# A minibinder against a bacterial toxin

The target is a bacterial toxin: MPPPKIYNWNADKNQLLLKERGISFERIVFEISLGNELDVVLHPNQEKYPGQMISMVEVDGYICAVPFVETDSEIFLKTIIPSRKATKTYRSKS

The starting binder is: GKKPARWVVVAQLLAGKNPVEYVVEFMNENEGLSDEQRRLLDRYERAAEKVKKSKSSANIKELEKVLSEARKILNPSQYQALLLNGIALFQ

Folding the sequences together gives this model.
């Protein structure tokens, strides 16, 4: 069993996201822990962002796209993008 | 005998063994907290207990807010202990 990875992020970005968008990386990690990471996909622009992934996380019925990079020990969250398109794609469960 | 290192005790708490009050008690007893830091831990304990009982959006948002503030007030090790304690509430 691999050891659990630590979540991390830029603290100033996190504060800005909470202030400007009402959601923080802490909330994202809580939702992932609740089982609300619905999908993980490659970033569509692999030329500019090689190896970057996007976590699709449900928060209050809405889907946030959360780009991240991952090492052996760390998942570094880059930003939180609430997405109407992703919401339409992923919302029709249960 | 030998007293366990502080981060060993924190790691044991992060393994999910009696998470909320244990982390708060550990910090209050071992970290030499300011009044501001102690008030933050009281808020954390209240918010975390609400989430433990009910994972409503409002309760999760309050916990989110307290942890965001904790990052400014606590040292990184203390903040990480609270963050991981908070994550364990959802597992």
């Amino acid at each position: 069993m691999p050891p659990p990875k630590i979540y991390n992020w830029n603290a100033d970005k996190n504060q800005l996201l909470l202030k400007e968008r009402g959601i923080s990386f802490e909330r994202i990690v809580f939702e992932i822990s609740l089982g609300n990471e619905l999908d993980v996909v490659l970033h569509p622009n692999q030329e500019k962002y090689p190896g970057q992934m996007i976590s699709m996380v449900e928060v209050d019925g809405y889907i946030c796209a959360v780009p991240f990079v991952e090492t052996d020990s760390e998942i570094f969250l880059k930003t939180i993008i609430p997405s109407r398109k992703a919401t339409k794609t992923y919302r029709s469960k249960s | 005998g030998k007293k366990p290192a502080r981060w060993v005790v924190v790691a044991q708490l992060l393994a999910g063994k009696n998470p909320v009050e244990y982390v708060v008690e550990f910090m209050n007893e071992n970290e030499g907290l300011s009044d501001e830091q102690r008030r933050l831990l009281d808020r954390y304990e209240r918010a975390a207990e609400k989430v433990k009982k009910s994972k409503s959006s409002a309760n999760i948002k309050e916990l989110e807010k307290v942890l965001s503030e904790a990052r400014k007030i606590l040292n990184p090790s203390q903040y990480q202990a609270l963050l991981l304690n908070g994550i364990a509430l959802f597992q």

All structures and outcomes here are computed, so each verdict reflects a prediction and not a measured affinity.

## Helix 5 and the surface around target F30

The first mutant combines K55->H, S68->P, L83->D and F90->Y. In the starting binder, K55 rests on target L34, S68 grazes target L18 and E26, L83 lies against target W9, and F90 covers target F30, S33 and L34. Predicted binding drops sharply, and no reliable pose emerges. A proline within helix 4 and a charge against tryptophan are both plausible causes.

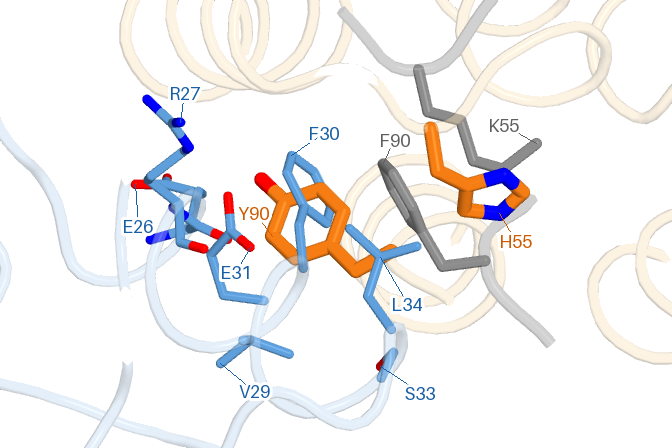
F90->Y and K55->H laid onto the earlier pose near target F30, S33 and L34, with old side chains gray, new ones orange and target residues blue. In every panel, a dashed line is a polar contact in that particular model; the discussion ignores those that don't recur across predictions.

G86->A adds a methyl group in helix 5, where glycine only brushes target F30. In a word, the prediction is better, and this mutant becomes the incumbent. A86 now packs against that ring, probably filling a small gap while steadying the helix. Binder L67 gains contact with target E26 and binder Q80 with target I6, while binder I87 leaves target F30.

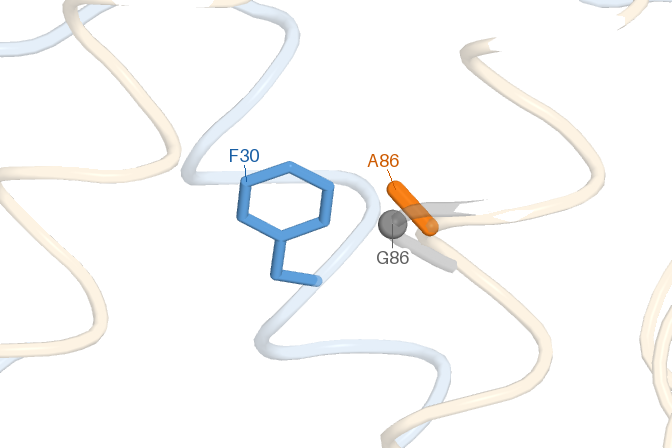
G86->A beside target F30.

F90->S replaces the ring covering target F30, S33 and L34. With serine introduced, predicted affinity falls steeply, and the binder has no dependable placement. A small polar side chain presumably leaves this hydrophobic patch uncovered.

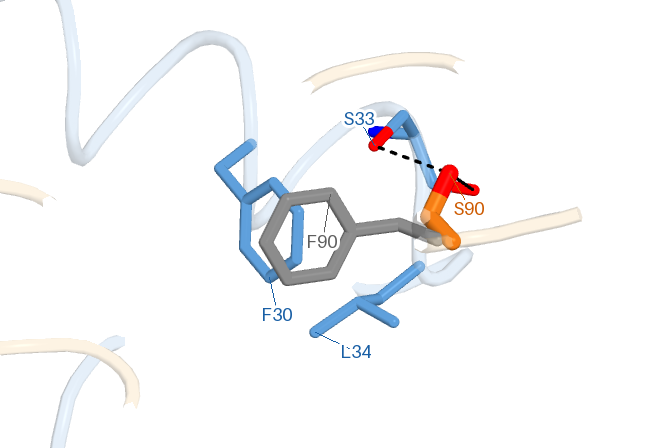
F90->S beside target F30, S33 and L34.

## Helix 1 and its adjoining loop

W7->Q in helix 1 and G16->A in a loop change residues with no steady target contact. The pair is a gain for predicted binding, and both are kept. Neither new residue engages the target, and binder Q80 loses target I6, so the contacts do not explain the gain.

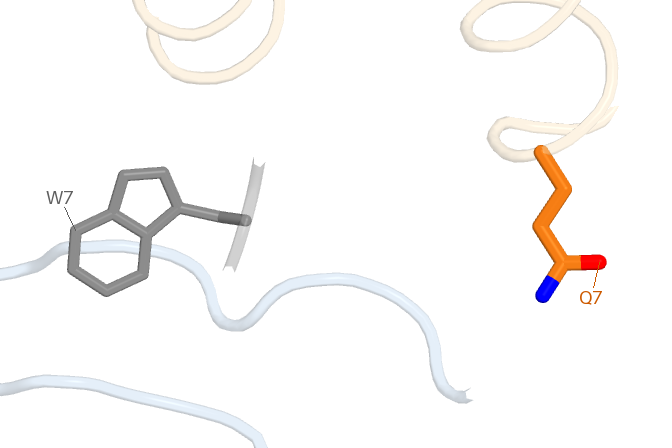
W7->Q, with the old binder laid onto the new pose.

## Facing target E26 and R27

K55->R, E64->M, Y79->R and F90->Y come together. Binder E64 hydrogen-bonds to target S24 and leans on target R27, while Y79 touches target W9 and hydrogen-bonds to target E26. K55 and F90 both meet the patch around target L34. Modelled binding drops far below the incumbent's, with no trustworthy pose. Losing the tyrosine's double role may contribute, but no mutation is isolated.

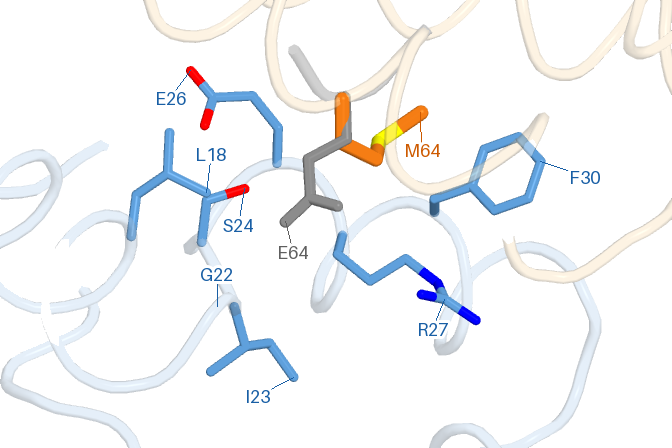
E64->M near target S24, E26, R27 and F30.

The next mutant carries K61->T, E64->A and S68->A in helix 4, plus F90->M. K61 forms a salt bridge with target D60, E64 bonds to target S24, S68 skims target L18 and E26, and F90 covers target F30, S33 and L34. The computed verdict is better, and all four enter the incumbent.

T61 now hydrogen-bonds to target R27, and A64 fits against target E26, R27 and F30. A68 remains peripheral, while M90 keeps the phenylalanine's partners. Alanine at 64 may let the helix sit snugly and remove a negative charge near target E26, though the credit belongs to the group.

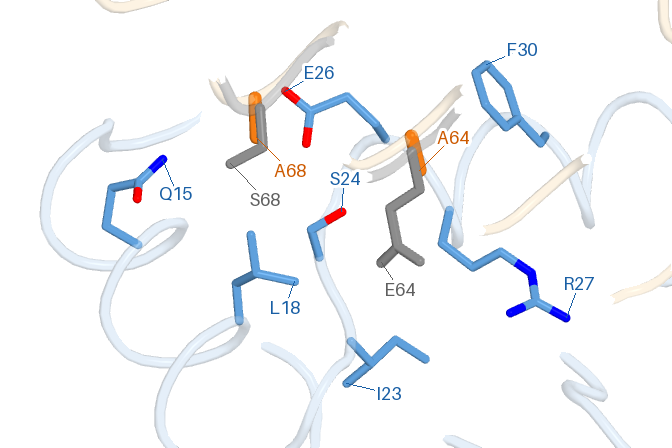
E64->A and S68->A near target Q15, L18, E26, R27 and F30.

A64->L enlarges that alanine facing target E26, R27 and F30, and Y79->N shortens the residue spanning target W9 and E26. With both introduced, expected affinity falls heavily, and no convincing complex forms. Leucine may crowd the helix, or asparagine may fall short of the tyrosine's partners.

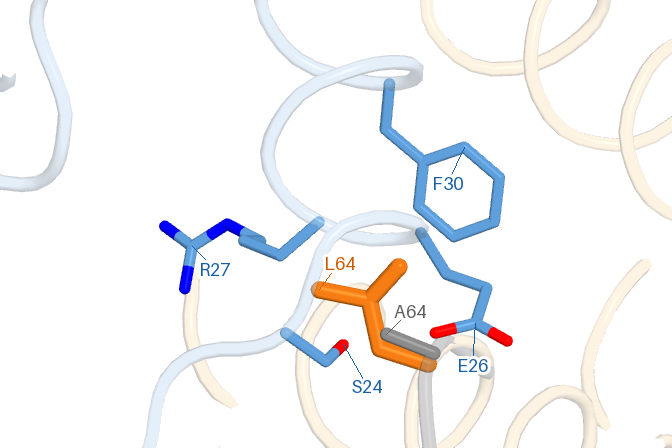
A64->L laid onto the earlier pose near target S24, E26, R27 and F30.

R6->G, I60->V and Q80->E follow. R6 has no steady partner, I60 lies on target R27 and F30, and Q80 hydrogen-bonds to the backbone of target Y7. The set is a large loss for predicted binding. V60 touches target F30 and L34 but not R27, E80 merely grazes target I6, and binder R71 loses target A11. Reduced packing and the missing backbone bond probably both matter.

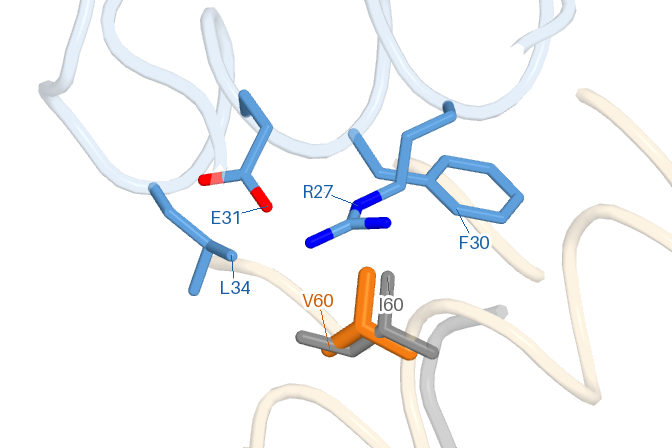
I60->V among target R27, F30, E31 and L34.

## Across the target's W9 and F30 rings

K2->F changes a loop residue without steady contacts, while L63->M, L83->Y and I87->Y replace side chains resting on target F30, W9 and V29, respectively. Computed binding drops steeply, leaving the pose uncertain. Two tyrosines may be too bulky for spaces that suit aliphatic residues.

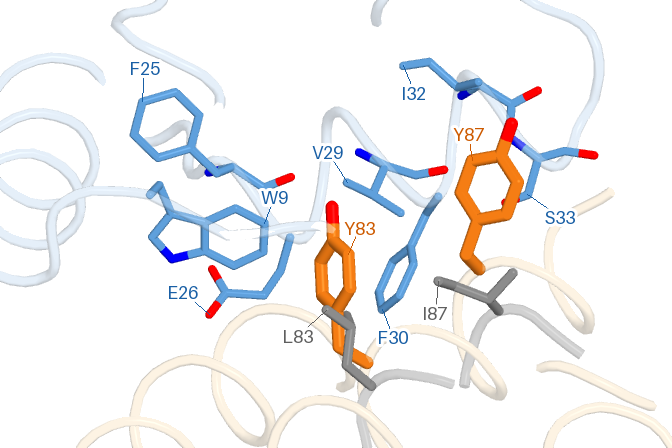
I87->Y and L83->Y laid onto the earlier pose near target W9, V29 and F30.

Another mutant joins V8->H, L67->M, Y79->R and Q80->F. V8 has no steady contact, L67 meets target E26 and F30, Y79 spans target W9 and E26, and Q80 bonds to target Y7. In brief, the prediction is much worse, and no pose is credible. Phenylalanine cannot supply glutamine's hydrogen bond, and arginine may replace the tyrosine ring poorly despite the nearby acid.

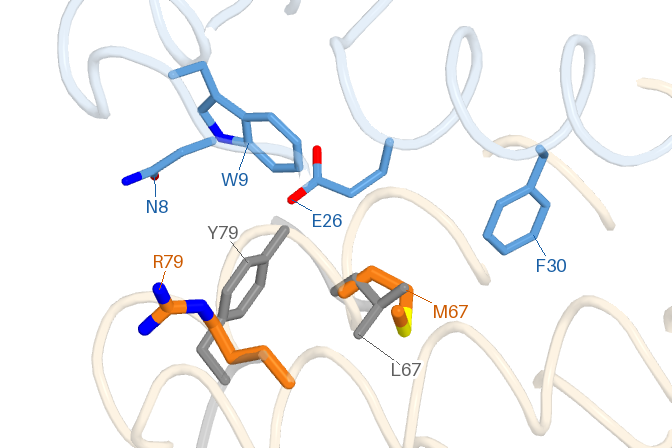
L67->M and Y79->R near target N8, W9, E26 and F30.

A86->Y alone replaces the methyl group touching target F30. With tyrosine introduced, modelled affinity falls sharply, and the binder finds no reliable seat. Since alanine outperforms both glycine and tyrosine, the gap seems to hold only a small side chain.

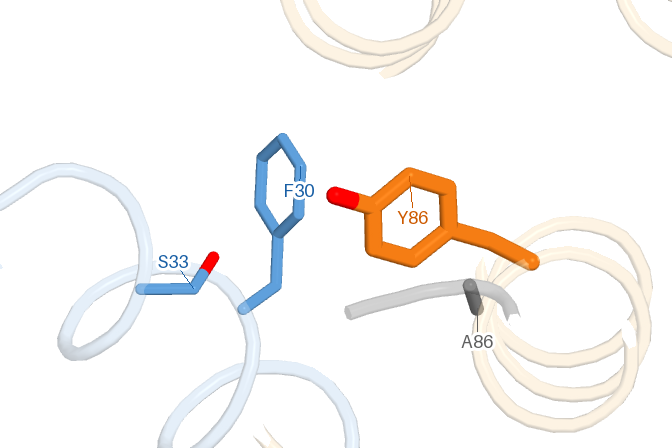
A86->Y beside target F30 and S33.

R6->M, A64->G, K72->G and M90->K arrive together. R6 lacks a steady partner, A64 meets target E26, R27 and F30, K72 brushes target Q15, and M90 covers target F30, S33 and L34. This is a major loss for expected binding, without a dependable pose. Glycines may loosen helix 4, and lysine would bring charge onto a hydrophobic patch.

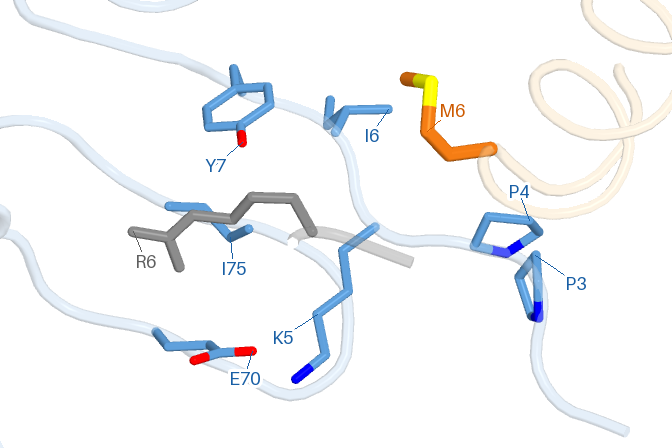
R6->M laid onto the earlier pose near target P4, K5, I6 and Y7.

## The target's strand and the binder's periphery

Q80->R changes the side chain bonded to the backbone of target Y7. Predicted binding stays about level, so the incumbent keeps glutamine. Arginine preserves the bond, although binder Y79 loses its packing against target W9. This position seems to accept either long hydrogen-bond donor.

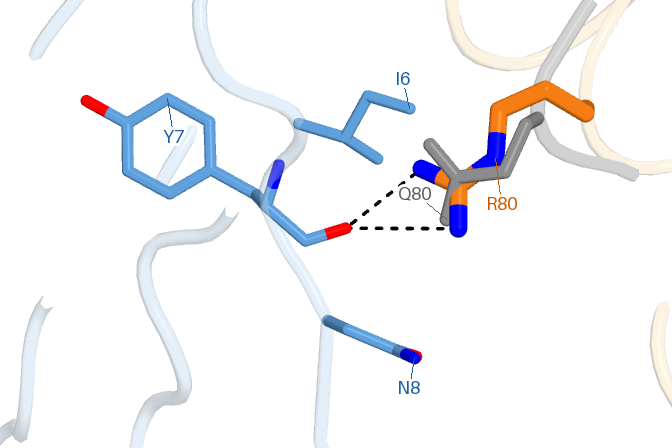
Q80->R beside target I6, Y7 and N8.

K3->L and Q12->K in helix 1, with N85->A in helix 5, alter residues lacking steady target contacts. In a word, the modelled result is better, and all three are carried forward. The new residues make no steady contacts either. Alanine might stabilize helix 5, but the interface offers no direct explanation.

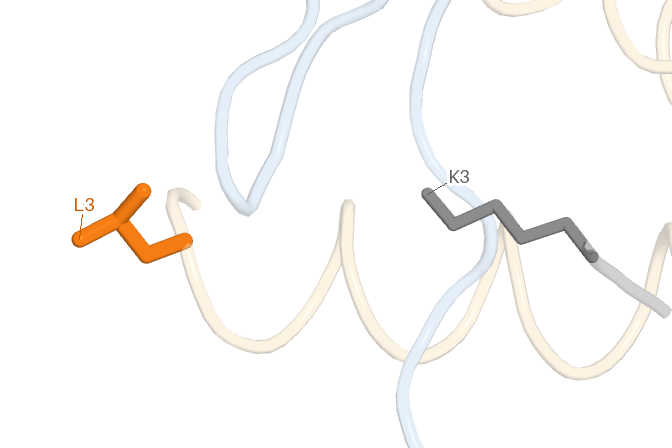
K3->L, with the old binder laid onto the new pose.

R38->K in helix 3 and S54->K in a loop also affect residues without steady target partners. With these introduced, computed affinity holds roughly steady, and neither is kept. Neither lysine engages the target, which probably accounts for the indifference.

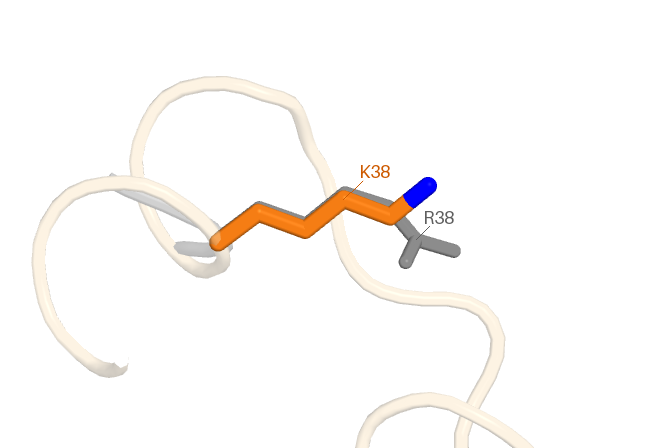
R38->K, with no target residue close enough to draw.

## The contact face of helix 4

A64->M and K65->R alter neighbours, the first set against target E26, R27 and F30, the second just reaching target L18. The pair is a heavy loss for predicted binding, and no pose is secure. Crowding at 64 is the likely cause, consistent with the leucine mutant.

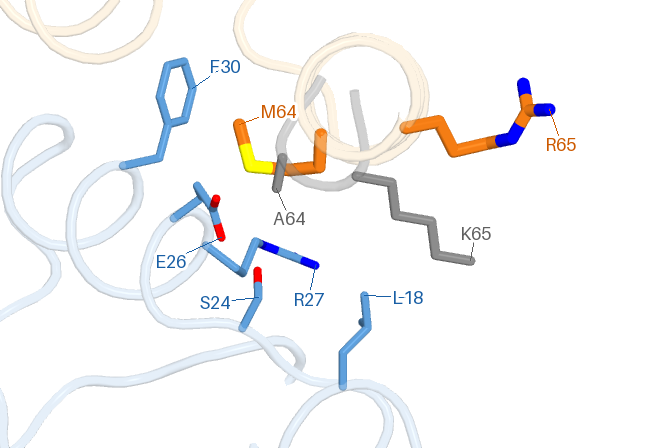
A64->M and K65->R near target L18, E26, R27 and F30.

T61->E, A64->H, L67->Y and Q80->V change both contact helices. T61 bonds to target R27, A64 and L67 share target E26 and F30, and Q80 touches target I6 and bonds to target Y7. Expected binding drops greatly, and the binder adopts a different pose. E61 has no steady partner, H64 bonds to target E31, Y67 rests on target F30, and V80 meets target E26. The larger residues may force helix 4 out of its seat.

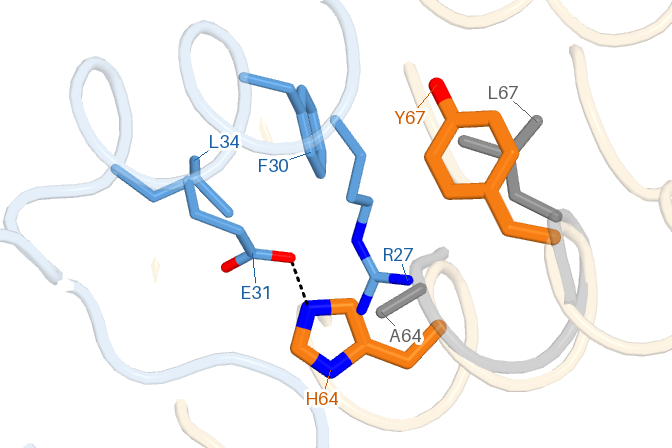
A64->H and L67->Y near target R27, F30, E31 and L34, with the old binder laid onto the new pose.

## The whole interface

The best design carries K3->L, W7->Q, Q12->K, G16->A, K61->T, E64->A, S68->A, N85->A, G86->A and F90->M, and is predicted to bind far better than the start.

Its sequence is: GKLPARQVVVAKLLAAKNPVEYVVEFMNENEGLSDEQRRLLDRYERAAEKVKKSKSSANITELAKVLAEARKILNPSQYQALLLAAIALMQ

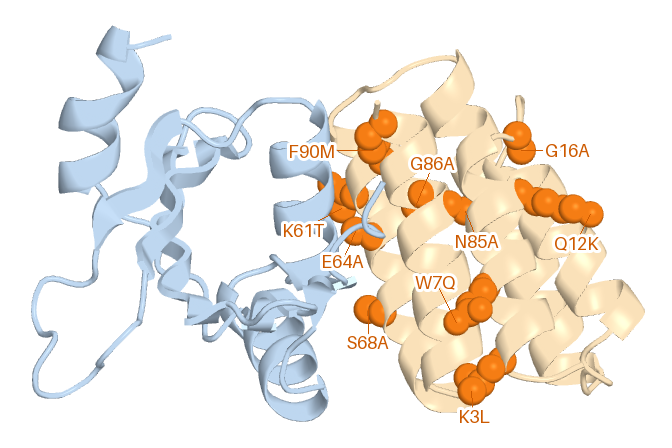
The final complex, with the target pale blue, the binder pale orange and side chains that differ from the start as orange spheres.

The predictions favor a binder that surrounds target F30 with closely fitted nonpolar side chains: I60, L63 and L67, alanines at 64 and 86, and methionine or phenylalanine at 90. Beside this core, binder Y79 and L83 cover target W9, and I87 meets target Y7 and V29. The favored design adds hydrogen bonds from T61 to target R27, from Y79 to target E26, and from R71 and Q80 to the target's Y7 to W9 stretch.

The clearest things to avoid, each shown by a single mutation, are a small polar residue at 90 and a bulky ring at 86. Less certainly, because those mutations come in groups, the predictions disfavor bulk at 64, glycine or proline within helix 4, replacement of Y79 or L83, and loss of the hydrogen-bond donor at 80.